Side-chain swaps in a nanobody against a Porphyromonas single-stranded DNA-binding protein

The target is a plasmid-derived single-stranded DNA-binding protein from Porphyromonas sp.: MKSERSNLNDYSYKLSGEMQVNKVILEGIVESDPNVRYFGYSHVRADFILRTKETFPPQREGDEPKEQELRHVITAWGDIAQLIEESVQEGQTLHVEGRLTYDKNTNRQGEVRIFPVVDCQQINILSKPSRFENTTSSPLDTPKELDWSQFAPSEDEDPMM

The starting nanobody, numbered straight along its chain, is: QVQLQESGGGLVQAGGSLRLSCAAAGRNFIFKAIGWFRQAPGKEREFVGTMRGSRGRTYYADSVKGRFIISRDNAKNTVYLQMNSLKPEDTAVYYCAAKAYSPVEGPYDVYWGQGTQVTVSS

The predicted pose of the binder on its target:
């Protein structure tokens, strides 16, 4: 049971803006090299996807474990964005701390969708040693491996066929 | 919501040079790769070259290797295709394409520019 009498002055200070918390902590794998964009002299922004994978135990003995994989949009500005440009690459394991924000965009069906974005405030690069082989999350793509096949003019997208 | 715009096409004599630009605009999408493609009249669209990620690794089709150079201007968020030693066989509409993730579309998809005409006269 909360006591309001003993907390009146303390309660006022706790209800100031300093009492509010917005914190996200993620640890996962970088899906692809960060995108870095420059705005004027020293304004720099970095964006990337951090993937987290969770395995849940089966609810019944004999069932297969369930896996869930989530993609998290990470955005950073300024010095942290420069650190990301210099140090972060596809396949790394990262610890990310930041603020939860939301942005919106329109999908191909014209529907406005709101999605979470982590405004990155801290980043630590973590690597786990491989005991048997060098493990990378993604090999270097070649033109044949870039999956440009979705661009093939097998549909009536371009009359140049 | 990704918008790609090519520019810099035109008419050039064989042996000449031309530089194409691809400007990318759009919020909240993340590029895996930027590619250049071309399509001559009556032919299938063919791969020219690609630049993967922010680290700038490039890869080219054999027909243009050594003559075409992809570069990126980080300050302008623009990718260039420098075409040197042009041949009449390079005549085509050139397209910029991006393989990108969008949170509102899901997995990586491909986005195309409108194309710019390059004509190489003999």
């Amino acid at each position: 049971m909360k006591s309001e009498r003993s907390n009146l002055n303390d309660y006022s200070y706790k209800l100031s803006g300093e009492m509010q918390v917005n914190k996200v902590i993620l640890e996962g794998i970088v899906e692809s090299d960060p995108n870095v964009r420059y705005f004027g002299y020293s304004h720099v922004r970095a964006d990337f996807i951090l993937r987290t994978k969770e395995t849940f135990p089966p609810q019944r003995e004999g069932d297969e474990p369930k896996e869930q994989e989530l993609r998290h949009v990470i955005t950073a500005w300024g010095d942290i964005a420069q650190l990301i440009e210099e140090s972060v690459q596809e396949g790394q394991t990262l610890h990310v701390e930041g603020r939860l924000t939301y942005d919106k965009n329109t999908n191909r069906q014209g529907e406005v969708r709101i999605f979470p974005v982590v405004d990155c405030q801290q980043i630590n690069i973590l690597s786990k040693p491989s005991r048997f082989e060098n493990t990378t999350s993604s090999p270097l793509d070649t033109p044949k491996e870039l999956d440009w096949s979705q661009f093939a003019p097998s549909e009536d997208e371009d009359p140049m066929m | 919501q990704v918008q790609l715009q090519e520019s810099g096409g035109g008419l050039v004599q064989a042996g000449g040079s031309l530089r194409l630009s691809c400007a990318a605009a759009g919020r909240n999408f993340i590029f895996k790769a930027i590619g250049w493609f071309r399509q001559a009249p009556g032919k299938e669209r063919e791969f020219v070259g690609t630049m993967r990620g922010s680290r700038g690794r490039t890869y080219y089709a054999d027909s243009v290797k050594g003559r075409f150079i992809i570069s990126r201007d980080n300050a302008k968020n623009t990718v260039y295709l420098q075409m040197n030693s042009l041949k009449p066989e390079d005549t085509a509409v050139y397209y910029c394409a991006a393989k990108a993730y969008s949170p509102v579309e899901g997995p990586y998809d491909v986005y195309w520019g409108q194309g710019t005409q390059v004509t190489v006269s003999s």

All structures and binding changes here are computer predictions, not measurements.

Round 1 tries A33I/R55T/D109F on the starting design, our first reference. Binder A33 sits against target W148, binder R55 hydrogen-bonds to target Q89 and the V88 backbone, and binder D109 forms a salt bridge with target R108. Predicted binding falls far below the reference. The variant cannot be placed reliably on the target. Lost polar contacts or crowding at W148 could be responsible.

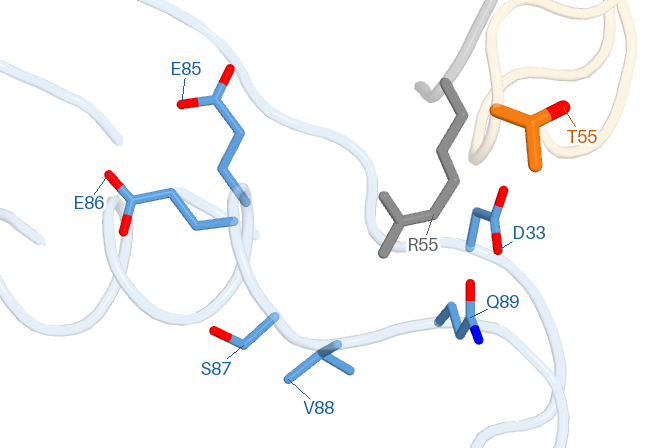
R55T overlaid on the earlier pose near target V88 and Q89, with the old side chain gray, the new one orange and target residues blue. The close-ups each come from a single predicted structure, whose polar contacts are dashed; a bond that most other predictions lack is treated as absent in the text.

Round 2 is R57P/Y108H. Binder R57 in CDR2 has no regular partner, while Y108 in CDR3 leans on target E31 and hydrogen-bonds to it. With these swaps, the binder is predicted to bind much worse. No dependable pose emerges. Proline may distort CDR2, or the smaller histidine may reach E31 poorly.

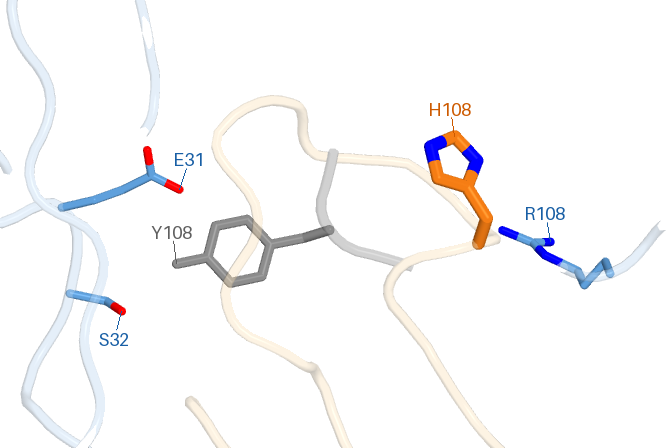
Y108H overlaid on the earlier pose, near target E31, S32 and R108.

Round 3 makes N28K/K99R/E105F. Binder N28 hydrogen-bonds to target D103 and touches F115. Binder K99 lies against target W148, and binder E105 meets target N107 and R108, bonding to the latter's backbone. Predicted affinity declines steeply. The pose is uncertain, though losing an acid beside an arginine is one plausible cost.

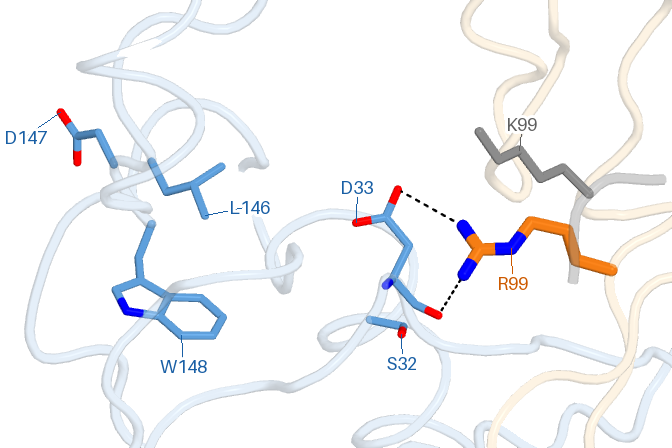
K99R near target L146, D147 and W148.

Round 4 tests R52N/E105D/Y111E. Binder R52 forms salt bridges with target E90 and D141, binder E105 meets target N107 and R108, and binder Y111 has no lasting contact. We'd expect binding to be far weaker than the reference's. There is no trustworthy complex to inspect, but asparagine cannot keep the salt bridges, and aspartate has less reach than glutamate.

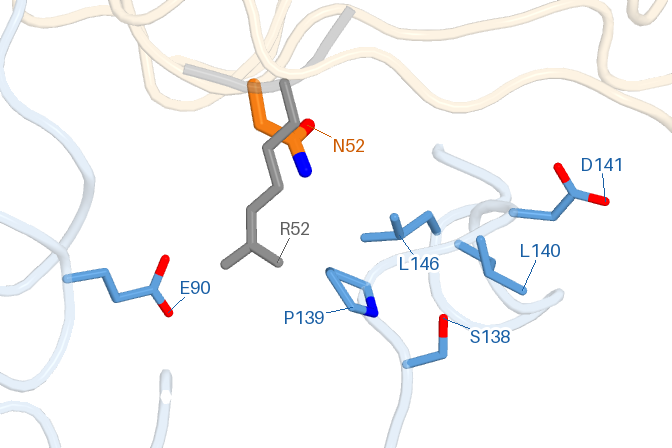
R52N near target E90, D141 and L146.

Round 5 pairs P103F/E105W in CDR3. Binder P103 rests on target F115, and binder E105 lies along target N107 and R108. Computed binding drops sharply. The pose is again unresolved. This is the third different replacement of E105 in a much weaker variant, which suggests glutamate matters here, although it is never changed alone.

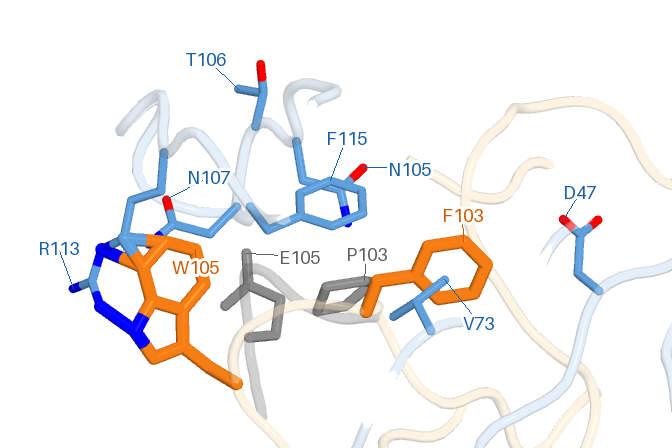
P103F and E105W near target V73, N107 and F115.

Round 6 combines K99R/Y108E, changing the binder's contacts with target W148 and E31, respectively. This binder is predicted to bind much worse. It finds no convincing placement. Glutamate at 108 would face another acid, so repulsion is plausible, but K99R also appears in round 3 and may share the blame.

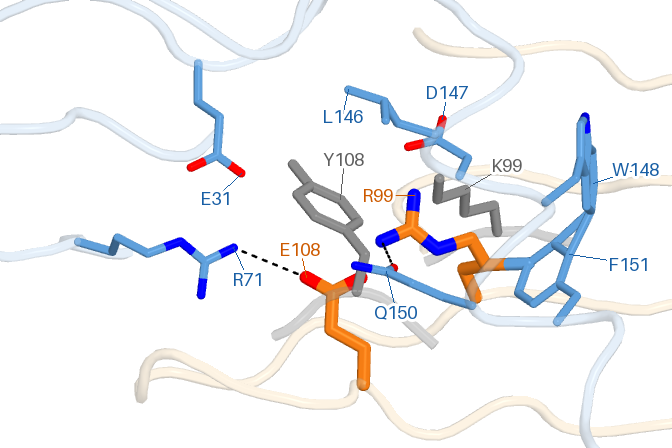
K99R and Y108E near target W148, F151 and E31.

Round 7 is R57K/Y108L/D109E. Binder R57 is unengaged, Y108 bonds to target E31, and D109 pairs with target R108. Modelled affinity declines. Binder E109 keeps the salt bridge, K57 stays unengaged, and N28 gains a hydrogen bond to target R45. Binder L108, however, loses hold of E31. That is the likeliest cost, since leucine has neither a broad ring nor a side-chain hydrogen-bond donor.

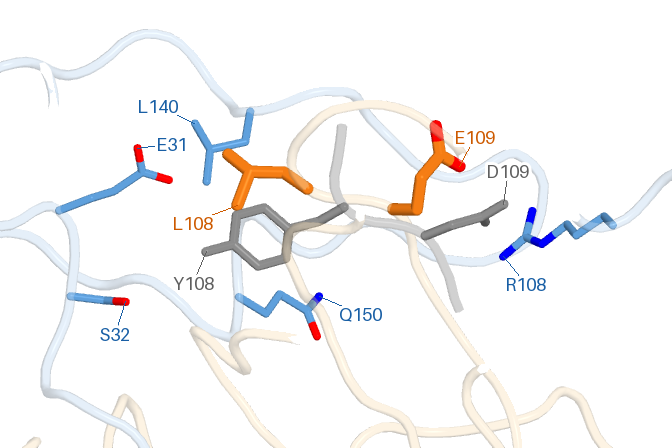
Y108L and D109E near target E31, S32 and R108.

Round 8 tries A33V/G53K. Binder A33 touches target W148, while binder G53 only grazes target D33. We'd expect weaker binding than the reference's. Binder V33 now meets target F151, and K53 lies along target D33 and N35, hydrogen-bonding to N35 and the P34 backbone. But the nanobody repositions, and its F31 lets go of target N35 while its N28 loses target D103. The added bulk seems to displace useful contacts.

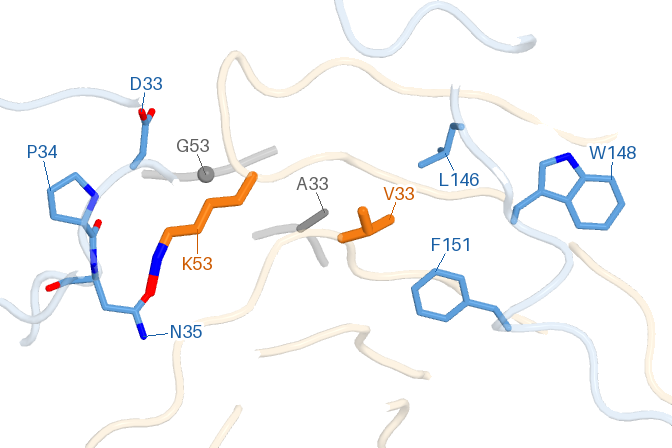
A33V and G53K near target D33, N35, W148 and F151.

Round 9 makes F31I/Y101F/P103F. Binder F31 touches target N35 and bonds to it through its own backbone. Binder Y101 covers target I49 and R71, and P103 rests on target F115. Predicted binding rises, and this variant becomes the reference. Binder I31 keeps the backbone bond, and F101 keeps both partners without a hydroxyl. Binder F103 reaches target V73 as well as F115, plausibly covering more hydrophobic surface, though it cannot take sole credit. P103F also appears in round 5, which points suspicion there toward E105W.

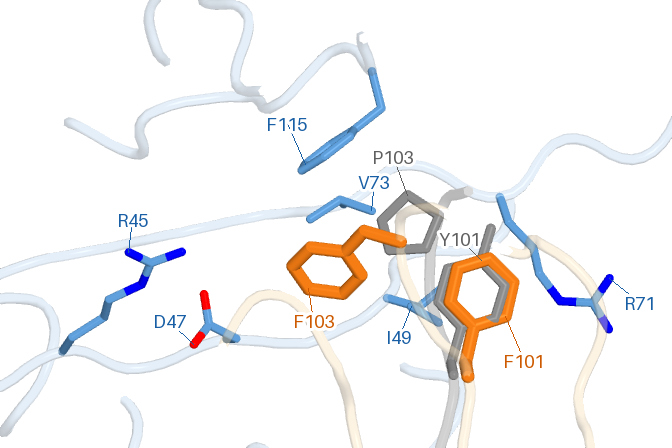
Y101F and P103F near target I49, R71, V73 and F115.

Round 10 tests P107E/Y108W. Binder P107 has no consistent partner, and Y108 still bonds to target E31. The binder is predicted to bind better, so both swaps join the reference. Binder W108 keeps a hydrogen bond to E31 and spreads onto target S32 and I49, while E107 has no stable contact yet. Tryptophan probably suits this spot by combining a donor with a large ring, a pairing that histidine, glutamate and leucine do not match.

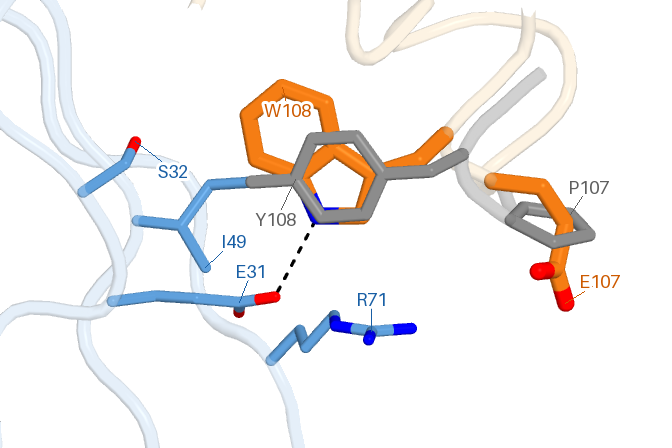
P107E and Y108W near target E31, S32 and I49.

Round 11 is N28G/I31P/R52K. Binder N28 touches target F115, I31 makes its backbone bond to target N35, and R52 now only skims target E90 and L146. Predicted affinity declines. Binder K52 gains a salt bridge with target E145, but G28 hardly reaches F115, and P31 touches N35 without bonding to it. Proline has no backbone NH to donate, a likely part of the cost.

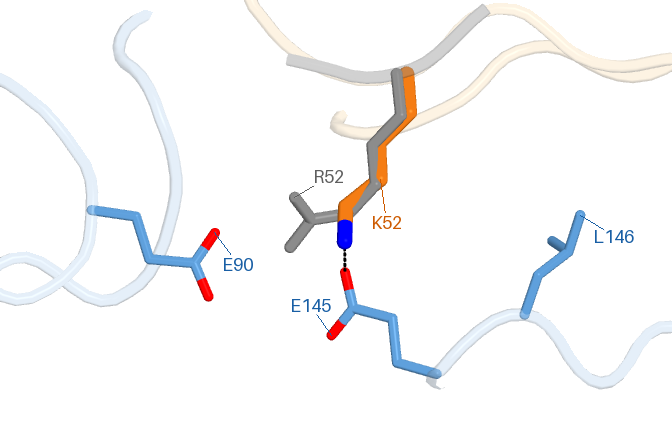
R52K near target E90, E145 and L146.

Round 12 pairs G26P/F103M. Binder G26 brushes target R37, and F103 in the current reference spans target D47, V73 and F115. We'd expect binding to be weaker than the reference's. Binder P26 gains a backbone bond to R37, but M103 loses D47, and as the nanobody resettles, its N28 and V104 leave target F115. A flexible methionine may brace this patch less well than a ring, though the proline could also drive the movement.

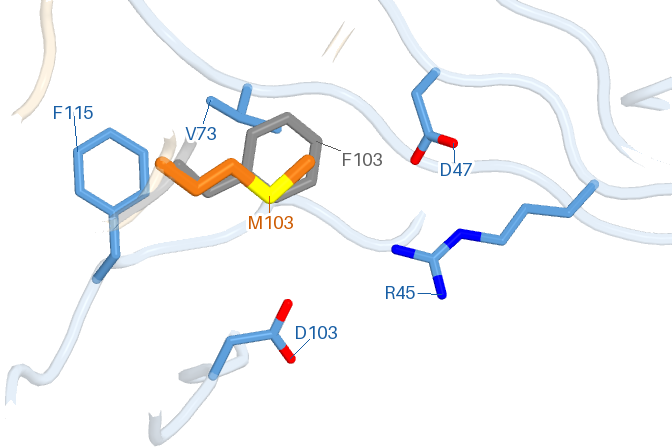
F103M near target D47, V73 and F115.

Round 13 tries I30S/Y59L. Binder I30 nestles among target N35, D47, F48 and I49, while Y59 scarcely meets target D141. Predicted binding is about level, and the reference stays. Binder S30 keeps I49 and hydrogen-bonds to N35, while L59 has no regular partner. In the altered pose, binder K32 also engages target S32 and the E31 backbone. New polar contacts may offset the lost packing.

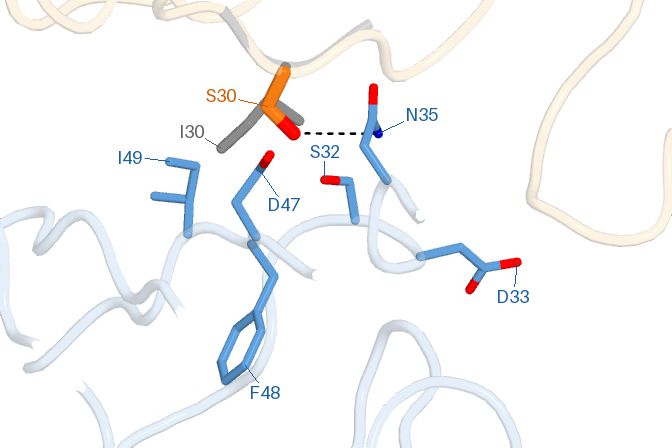
I30S near target N35, D47, F48 and I49.

Round 14 makes F29Q/T58M. Binder F29 lies against target R37 and bonds to it through the backbone, while T58 is unengaged. The binder is predicted to bind about equally well, so neither swap is kept. Binder Q29 touches R37 without the bond, and M58 finds no partner. The binder moves, with its N28 gaining hydrogen bonds to target R45 and the K104 backbone while its F101 loses target R71. These changes may roughly cancel.

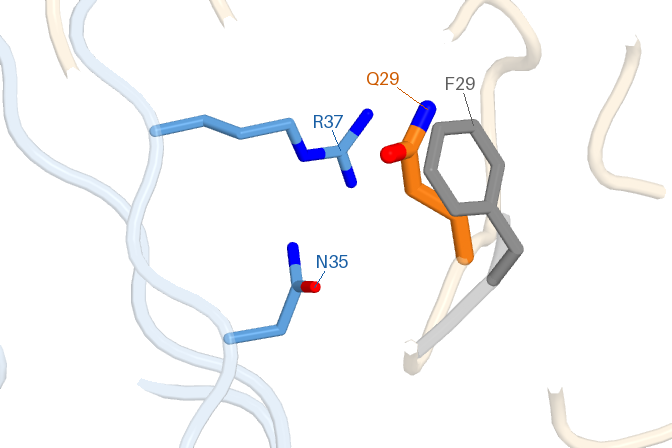
F29Q near target N35 and R37.

Round 15 is K32D/I34V in CDR1. Binder K32 just grazes target S32, and I34 is similarly marginal at target W148. Predicted affinity improves, making this the reference. Binder D32 hydrogen-bonds to S32, while V34 remains peripheral. The new bond is the most visible explanation, but only a partial one, because D32 also sits near the like-charged target E90 and binder W108 loses target I49.

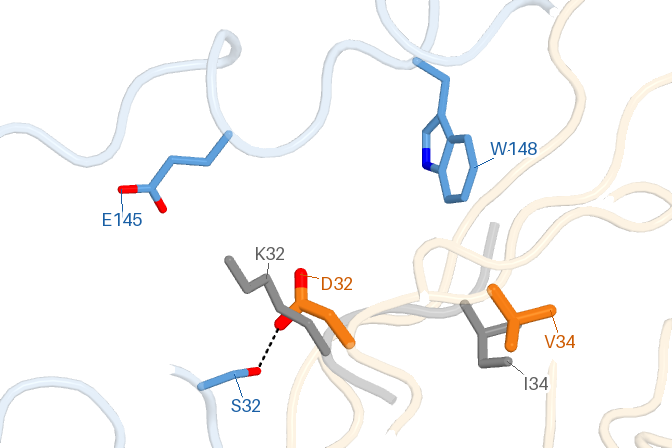
K32D and I34V near target S32, E145 and W148.

Round 16 tests I31F/D32K/V104F. Binder I31 bonds to target N35, D32 bonds to target S32, and V104 fits among target N105, T106, N107, R113 and F115. We'd expect weaker binding than the reference's. Binder F31 keeps the backbone bond, but K32 loses the bond to S32. Binder F104 retains only target N105 and R113, and its neighbor E105 loses target N107 and R108. The ring looks too bulky here, although the two reversions may contribute.

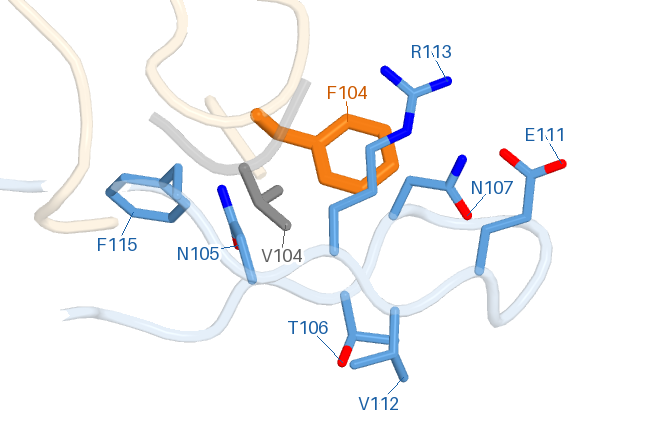
V104F near target N105, N107, R113 and F115.

The best design overall comes from round 15 and carries F31I/K32D/I34V/Y101F/P103F/P107E/Y108W. It has a confidently modelled interface and is predicted to bind far better than the start: QVQLQESGGGLVQAGGSLRLSCAAAGRNFIIDAVGWFRQAPGKEREFVGTMRGSRGRTYYADSVKGRFIISRDNAKNTVYLQMNSLKPEDTAVYYCAAKAFSFVEGEWDVYWGQGTQVTVSS

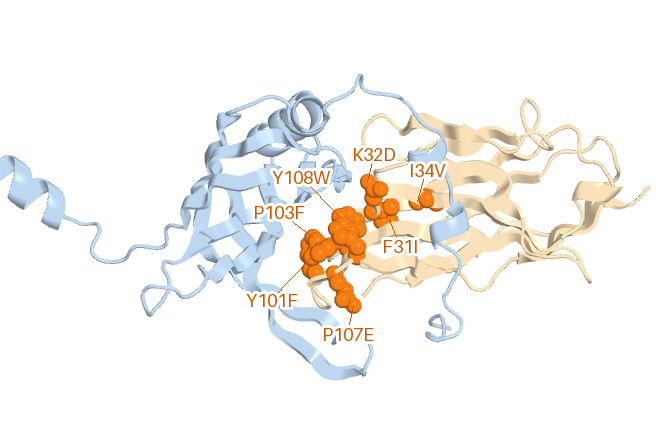
The final complex, with the target pale blue, the binder pale orange and side chains that differ from the start as orange spheres.

For this target, the predictions favor a CDR3 with phenylalanines at 101 and 103, covering target I49, R71, V73 and F115, followed by a compact valine at 104. They favor tryptophan at binder 108, hydrogen-bonded to target E31, and acids at binder 105, 107 and 109, all of which pair with target R108 in the final model.

In CDR1, they favor a backbone at 31 that can bond to target N35 and a short hydrogen-bond acceptor at 32 for target S32. Positions 29 and 30 appear to tolerate polar residues. Elsewhere, binder R52 pairs with target E90 and E145, while binder A33, F37, F47, V110 and W112 sit against target W148 or F151.

The predictions argue against replacing binder E105, shrinking or acidifying 108, adding bulk at 33 or 104, and putting proline at 31. Because every round changes several residues, each preference remains an inference.